Side-chain swaps in a minibinder against a HigA antidote protein

A helical phenylalanine stood out in the binding site of the target, a HigA-family addiction module antidote protein from Bacteroidota. Its ring lay in a hydrophobic patch bordered by charged residues, and two helices of a 93-residue minibinder rested against it.

Target sequence: MERKMKFSHPGKILKMEIIDGRGLSISKASELLGITRASLSNIVNSKSSITPNMALRIETVFGGTADFWVRLQASYDLESAKQDFYKNPPKIRYFEYS

Starting binder sequence: MSAERKPKIRSARDAIDFAQDILEKFILSGKNDKKMARAAARAIRMALDKAFEDLGEEVPDDAMDPSADPEDPGFVDDIKEAIRQAREALRAA

Backbone model:
Amino acid sequence: MERKMKFSHPGKILKMEIIDGRGLSISKASELLGITRASLSNIVNSKSSITPNMALRIETVFGGTADFWVRLQASYDLESAKQDFYKNPPKIRYFEYS
Amino acid sequence: MSAERKPKIRSARDAIDFAQDILEKFILSGKNDKKMARAAARAIRMALDKAFEDLGEEVPDDAMDPSADPEDPGFVDDIKEAIRQAREALRAA
Repeated sequence: MERKMKFSHPGKILKMEIIDGRGLSISKASELLGITRASLSNIVNSKSSITPNMALRIETVFGGTADFWVRLQASYDLESAKQDFYKNPPKIRYFEYS
Repeated sequence: MSAERKPKIRSARDAIDFAQDILEKFILSGKNDKKMARAAARAIRMALDKAFEDLGEEVPDDAMDPSADPEDPGFVDDIKEAIRQAREALRAA
């Protein structure tokens, strides 16, 4: 069964539920958020992260809480890092403090 | 148990715990509007799908519908049931 990676990135949720869900184009949504169309396009296409500043813009314009977007992005970033980390783990171990 | 299975079980547990946290903070809190509740439900579904994938299980045919209307009386209960199903799969692994 294929993992649904494209639905995991917070940008996909932003586009699907917030932008498309309100009938907005990328051009109109970027205008409302006060950013360039290119910047928003990168976020919704999983090329750029939702930063804390962007999360606050989303909260300001569309409601909800910035905390939601920050947590989604952090979860996505950590999962991505785990994939790379376990493939080529550094030579480190637990520090035993006695 | 194999070295591959233990990290997969831990990864699935983390995804299910994340789904539970999203439910509690962004749906059950009552602070978020309808659109944010749907966004949270979508995030929960993605996390649960990942958990089933990590466990080598197929997503149940009756998986929660993340497009459901948050104002429908079964919205929260369906999410709770989906999380329960994932935890049952985790326990059986």

All structures and outcomes here came from computational predictions assessed at the interface, and none was measured. Each variant was built on, and compared with, the best design so far, called the template. Swaps always refer to binder residues.

1. Pairing p.Asn32Leu with p.Met46Tyr left the template with a large advantage in predicted binding. Binder loop residue Asn32 had only grazed target Gly64 and Thr65, whereas Met46, on helix 2, had nestled against target Phe7, Ser8 and Ile13. The variant could not be placed reliably. A rigid ring may have fitted poorly where methionine could bend, but neither swap was tested alone.

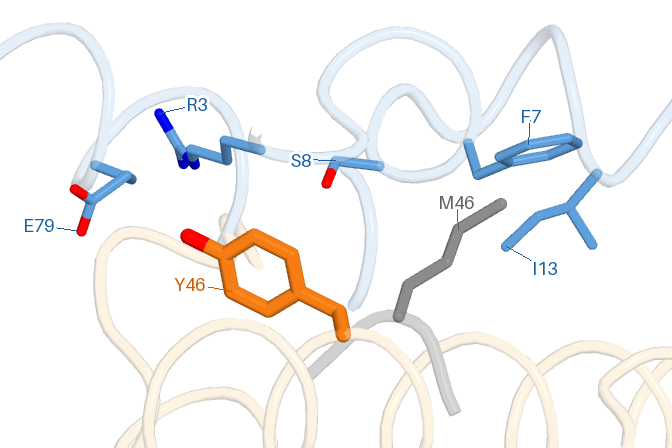
The p.Met46Tyr swap laid onto the template's pose, with the old side chain gray, the new one orange, and target Arg3, Phe7, Ser8, Ile13 and Glu79 blue. Throughout, dashed lines are the polar contacts of just the one model drawn; some don't hold up in repeat predictions, and the text doesn't count them.

2. The swap p.Phe18Ser was predicted to reduce affinity. On binder helix 1, the ring had covered target Leu72 and Ser75, and with serine no dependable binding mode emerged. The small hydroxyl side chain probably gave up that packing without supplying anything in exchange.

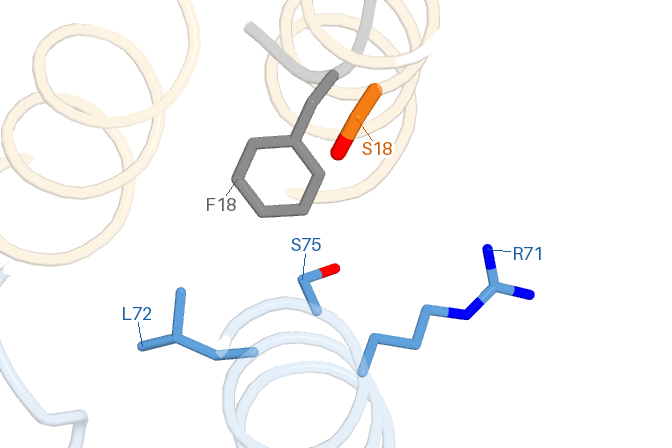
The p.Phe18Ser swap beside target Arg71, Leu72 and Ser75.

3. For modelled binding, p.Phe26Glu was strongly beneficial and was carried forward. The helix 1 phenylalanine had leaned on target Asp67, Phe68 and Arg71. Glutamate still touched Phe68 and hydrogen-bonded to both the backbone and side chain of target Thr65, while binder Asn32 gained a bond to the backbone of target Gly64. Thr65 lies just ahead of a helix, where free amide groups often welcome a carboxylate. That may have outweighed the losses, which included the salt bridge from binder Asp14 to target Lys82.

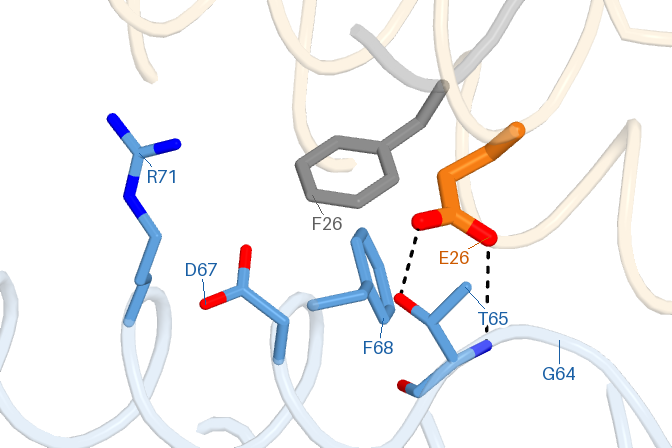
The p.Phe26Glu swap with target Gly64, Thr65, Asp67, Phe68 and Arg71.

4. Carrying p.Ala39Arg and p.Arg42Tyr, the modelled complex appeared far less stable than the template. On binder helix 2, Ala39 had sat against target Glu17, while Arg42 had formed a salt bridge with that glutamate and touched target Met5 and Met16. No trustworthy pose was obtained. Crowding at position 39, loss of the charge pair at 42, or both could have been responsible.

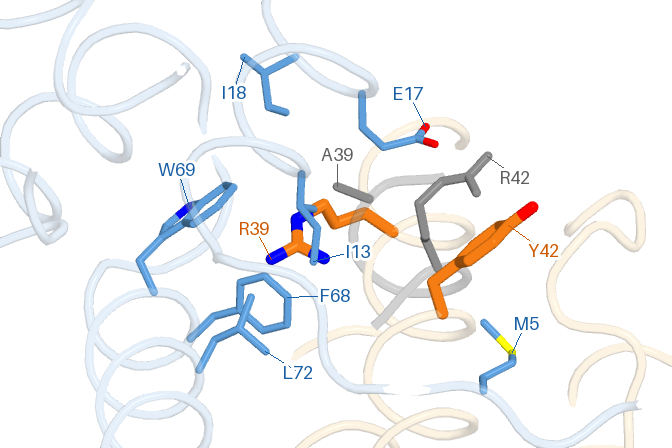
The p.Ala39Arg and p.Arg42Tyr swaps among target Met5, Ile13, Glu17 and Phe68.

5. Set against the template, p.Glu26His with p.Met36Leu fell far behind in predicted binding. Histidine kept a hydrogen bond to target Thr65 but lost the one to its backbone, and binder Asn32 let go of target Gly64. On helix 2, leucine met target Gly64 and Phe68 as methionine had. The lost backbone bonds offered a likely explanation, although leucine's branched shape may also have mattered.

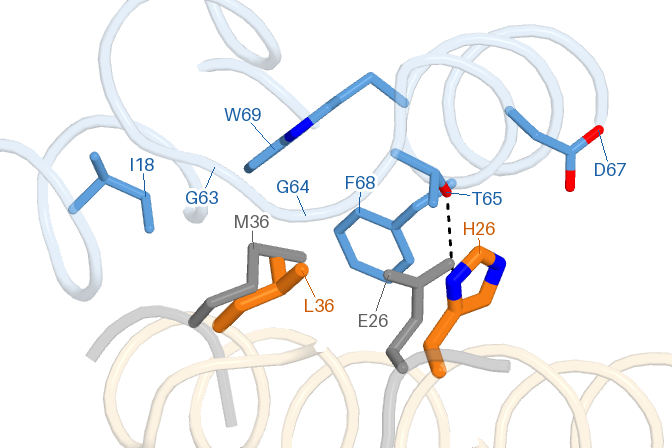
The p.Met36Leu and p.Glu26His swaps near target Gly64, Thr65, Asp67 and Phe68.

6. The prediction for p.Asp49Leu was a large drop in affinity. This helix 2 aspartate had lain against target Lys4 and hydrogen-bonded to the backbone of target Met5. Leucine, whose side chain cannot make that bond, merely brushed Met5, and binder Arg45 lost its hold on target Arg3 and Met5. The aspartate seemingly helped secure the target's N-terminal stretch.

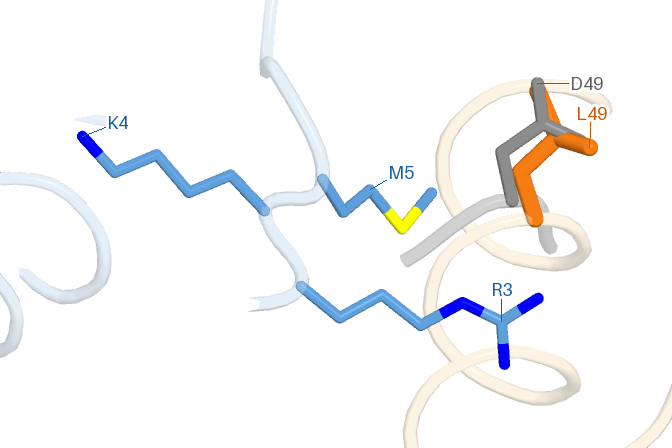
The p.Asp49Leu swap alongside target Arg3, Lys4 and Met5.

7. As far as predicted binding went, p.Pro7Arg with p.Lys35His was highly beneficial, and both entered the template. Proline on helix 1 had lacked a consistent partner, whereas arginine lay against target Tyr86 and hydrogen-bonded to it. On helix 2, histidine stayed against target Gly21 and Arg22, here without lysine's bond to the Gly21 backbone. The new tyrosine contact or the removal of a helical proline may have helped, but the credit belonged to the pair.

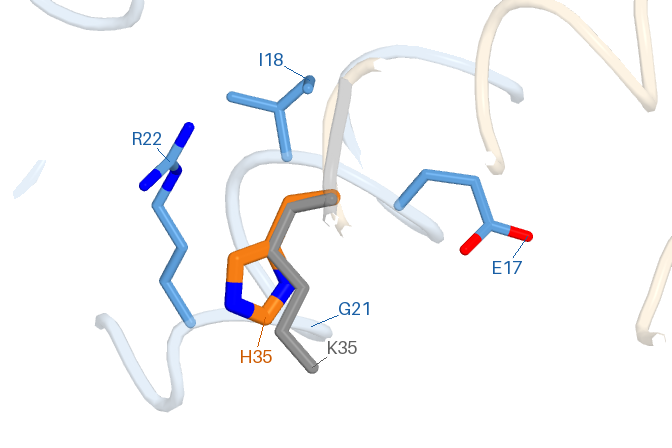
The p.Lys35His swap facing target Glu17, Ile18, Gly21 and Arg22.

8. With p.Asp21Leu and p.Glu26His, the computed complex looked less stable than the template. Leucine on helix 1 reduced a salt bridge with target Arg71 to simple packing. Histidine again missed the backbone of target Thr65, and the bond from binder Asn32 to target Gly64 disappeared. A new bridge between binder Lys25 and target Asp67 was apparently too little compensation.

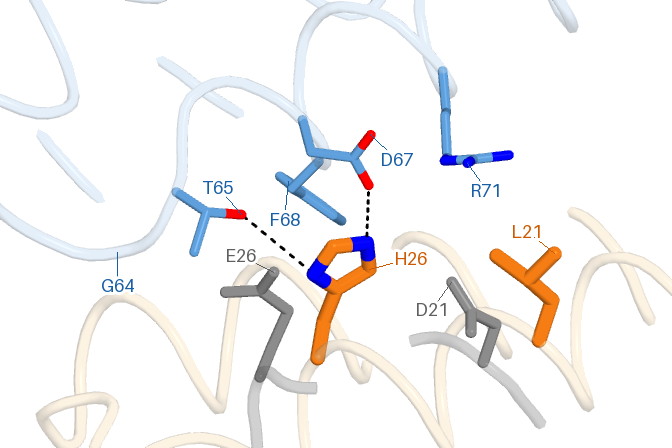
The p.Glu26His and p.Asp21Leu swaps with target Thr65, Asp67, Phe68 and Arg71.

9. The combination of p.Glu26Asp and p.Arg45Glu tied with the template in predicted binding. The shorter aspartate gave up target Thr65 but paired with target Arg71 and still touched Phe68. On binder helix 2, reversing the charge at position 45 turned a likely repulsion from target Arg3 into a salt bridge. The new charge pairs plausibly balanced the lost hydrogen bonds.

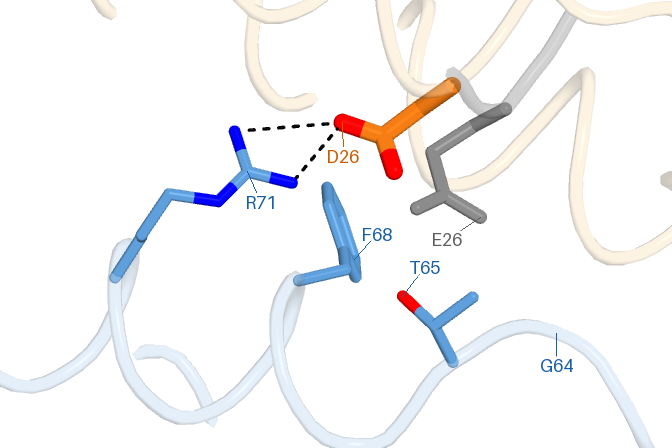
The p.Glu26Asp swap near target Gly64, Thr65, Phe68 and Arg71.

10. Together, p.Glu26Arg and p.Met64Gln were computed to be sharply affinity-reducing. Binder loop position 64 had no lasting target contact with either side chain. Arginine bridged to target Asp67 and bonded to Thr65, yet the binder lost its bonds to the backbone of target Gly64 and Thr65, and binder Ile22 came off target Phe68. This suggested that an acid suited position 26 better, although an indirect effect of the loop swap remained possible.

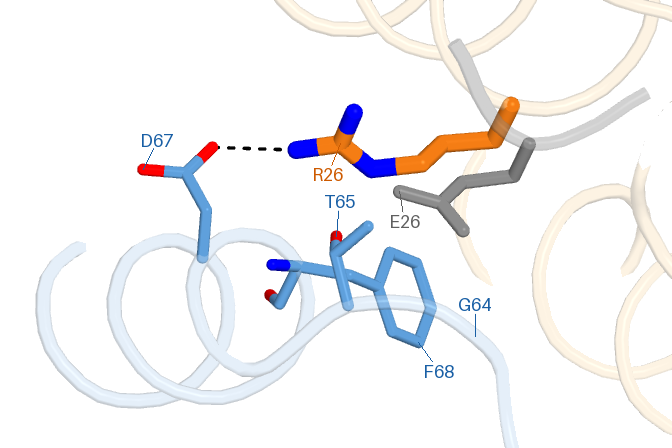
The p.Glu26Arg swap beside target Gly64, Thr65, Asp67 and Phe68.

11. In terms of expected binding, p.Glu53Gln was neutral. The helix 2 glutamate had formed a salt bridge with target Lys6, and the uncharged glutamine found no regular partner. An ion pair with a loop lysine may be worth little when water competes for both charges.

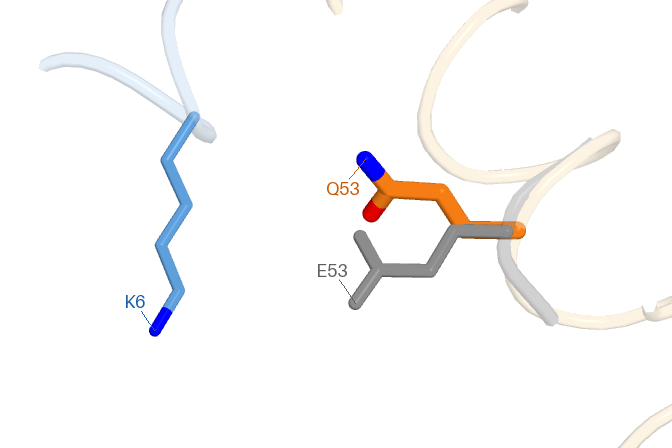
The p.Glu53Gln swap and target Lys6.

12. Bearing p.Phe18Asp, the predicted complex seemed about as stable as the template. The ring's packing against target Arg71 and Leu72 gave way to a salt bridge with Arg71, and binder Lys25 paired with target Asp67. Unlike the serine tried on an earlier template, aspartate apparently repaid the lost hydrophobic contact through its charge.

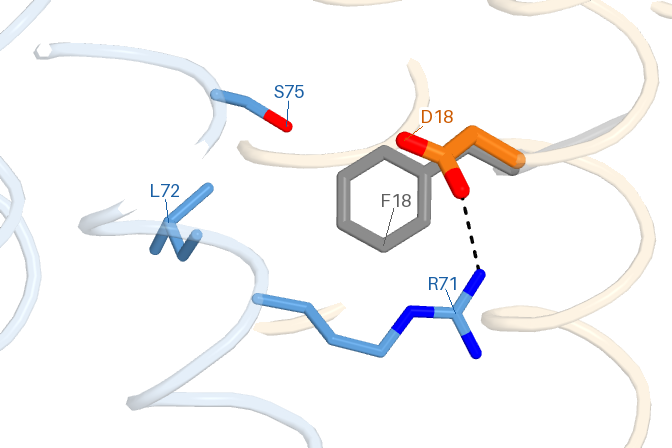
The p.Phe18Asp swap with target Arg71, Leu72 and Ser75.

13. Comparing p.Ala39Ser with the template, predicted binding favored the template. Alanine had rested on target Glu17, while serine touched target Phe68 instead. A hydroxyl beside that ring may have shed water without finding a hydrogen-bond partner. A salt bridge gained between binder Glu53 and target Lys4 did not rescue the variant.

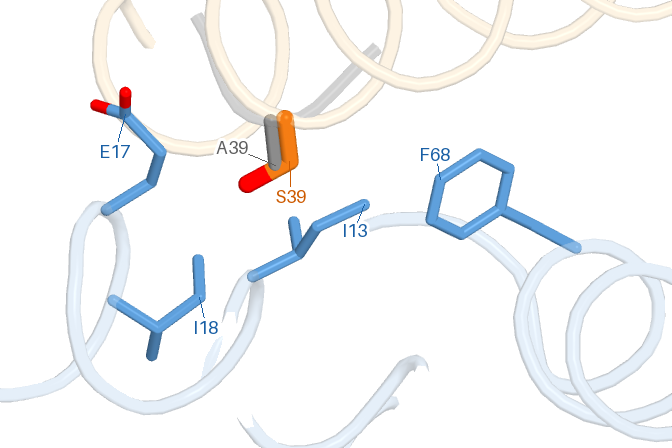
The p.Ala39Ser swap among target Ile13, Glu17, Ile18 and Phe68.

14. The swap p.Val59Phe was modelled as affinity-neutral. Valine, in a binder loop, had touched target Arg3, and the larger phenylalanine made no persistent contact. That peripheral touch probably contributed little.

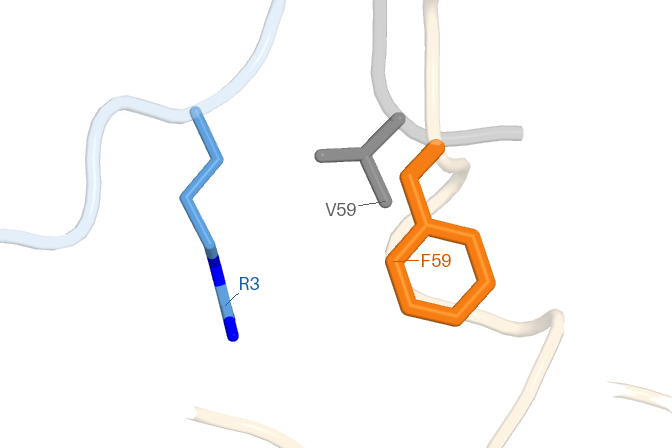
The p.Val59Phe swap and target Arg3.

15. For computed binding, p.Asp33Ala with p.Glu53Asp was detrimental. Binder loop residue 33 lost its salt bridge to target Arg22, and the shortened acid at position 53 lost its bridge to target Lys6. Because the Lys6 pairing had been dispensable in variant 11, the Arg22 bridge seemed the costlier loss, though p.Asp33Ala was not tested alone.

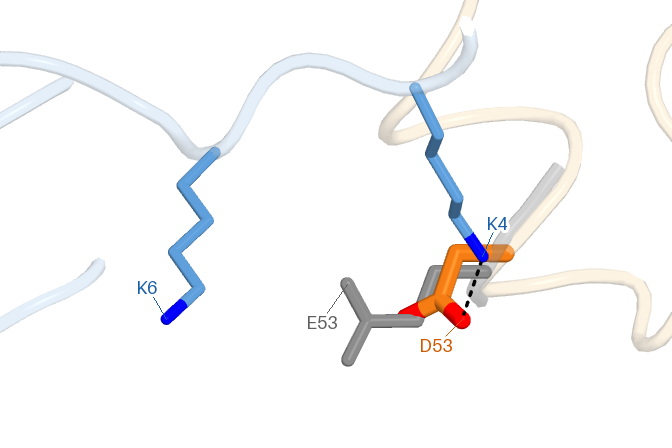
The p.Glu53Asp swap near target Lys4 and Lys6.

16. Once it carried p.Ala47Leu, the modelled complex appeared more stable than the template, and the swap was kept. Alanine on helix 2 had made no sustained contact, whereas leucine reached target Phe7, which binder Met46 and Lys50 also touched. The longer hydrophobic side chain presumably buried more of that ring, and the other contacts were undisturbed.

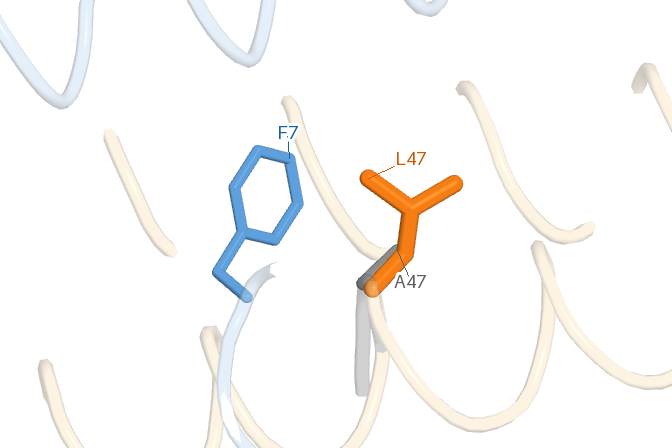
The p.Ala47Leu swap beside target Phe7.

17. Between p.Ala15Leu and the template, predicted binding was a draw. This helix 1 alanine had not engaged the target, and leucine only skimmed target Ser75 and Glu79. Those polar neighbors likely offered little hydrophobic surface to bury.

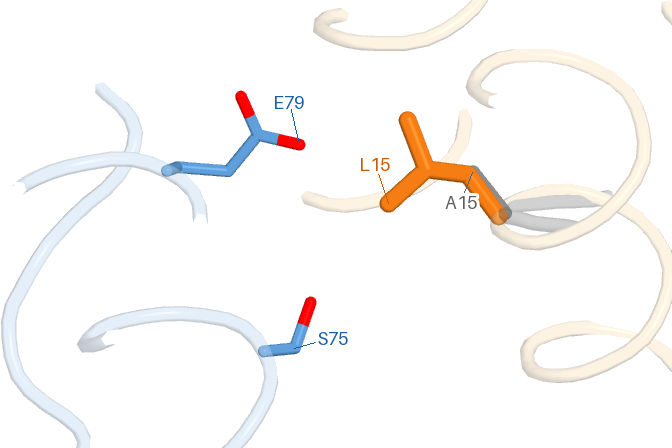
The p.Ala15Leu swap opposite target Ser75 and Glu79.

18. Jointly, p.Met36Glu and p.Lys50His were predicted to lower affinity. Methionine had covered target Gly64 and Phe68, but glutamate left them for target Gly63 and a salt bridge with Arg22. Further along helix 2, histidine kept contact with target Phe7 and Glu79, replacing the Glu79 salt bridge with a hydrogen bond. Binder Ser11 also lost its bond to target Lys82. Uncovering Phe68, weakening the polar contacts, or both could explain the decline.

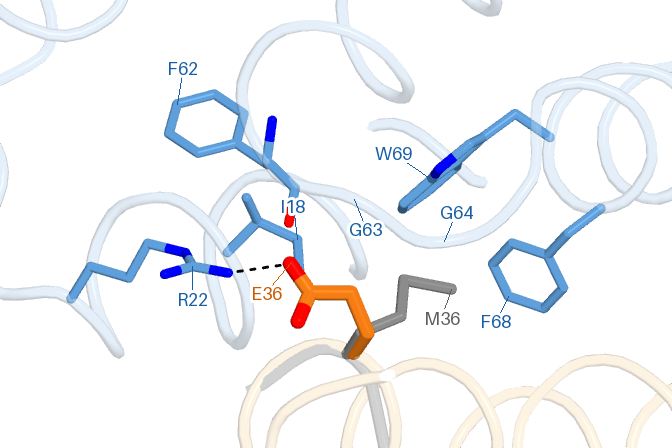
The p.Met36Glu swap among target Arg22, Gly63, Gly64, Phe68 and Trp69.

19. As for modelled binding, p.Arg7Glu was neutral. Arginine's packing against target Tyr86 was exchanged for a salt bridge with target Lys82. Either charge could apparently find a partner here, so the gain in variant 7 was unlikely to depend on a positive charge at this position.

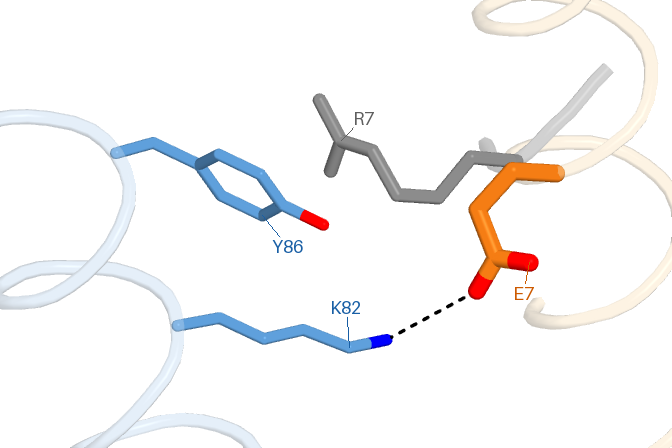
The p.Arg7Glu swap with target Lys82 and Tyr86.

The best design overall was variant 16, carrying p.Pro7Arg, p.Phe26Glu, p.Lys35His and p.Ala47Leu. Its predicted binding was far better than that of the starting design, and its interface was modelled with confidence.

Final binder sequence: MSAERKRKIRSARDAIDFAQDILEKEILSGKNDKHMARAAARAIRMLLDKAFEDLGEEVPDDAMDPSADPEDPGFVDDIKEAIRQAREALRAA

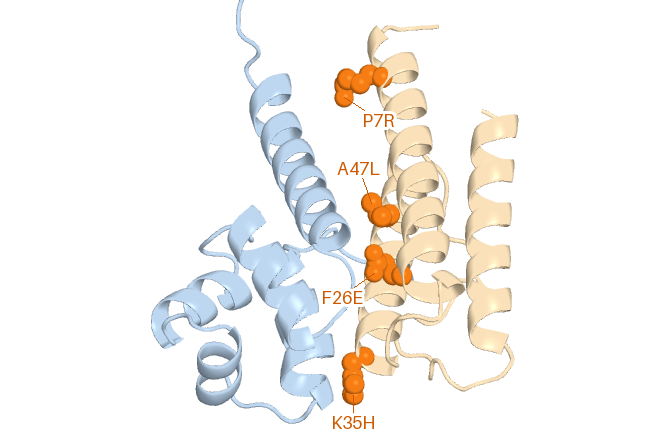
The whole final complex, with the target pale blue, the binder pale orange and the side chains that differ from the start as orange spheres.

The predictions favored a binder with a hydrophobic center and well-placed polar anchors. Binder Ile22, Met36 and Ala43 covered target Phe68, while Met46 and Leu47 covered target Phe7. The clearest anchors were two binder acids that reached the target's backbone: Glu26 at Thr65, and Asp49 at Met5, although the latter contact was not evident in the final model. Around the center, the favored design paired binder Asp21 with target Arg71, Asp33 with target Arg22, Arg38 and Arg42 with target Glu17, and Lys50 with target Glu79. Binder position 39 did best as alanine, position 18 accepted phenylalanine or aspartate, and position 7 accepted arginine or glutamate alongside His35.

The predictions argued against serine at binder positions 18 or 39 and leucine at 49. Less certainly, because the swaps came in pairs, they disfavored histidine or arginine at 26, bulky replacements at 39 or 46, replacing Met36, and removing the charges at 21, 33, 42 or 50. Added hydrophobic bulk helped predicted binding where it reached the target's Phe7 ring, and brought nothing at binder positions 15 or 59.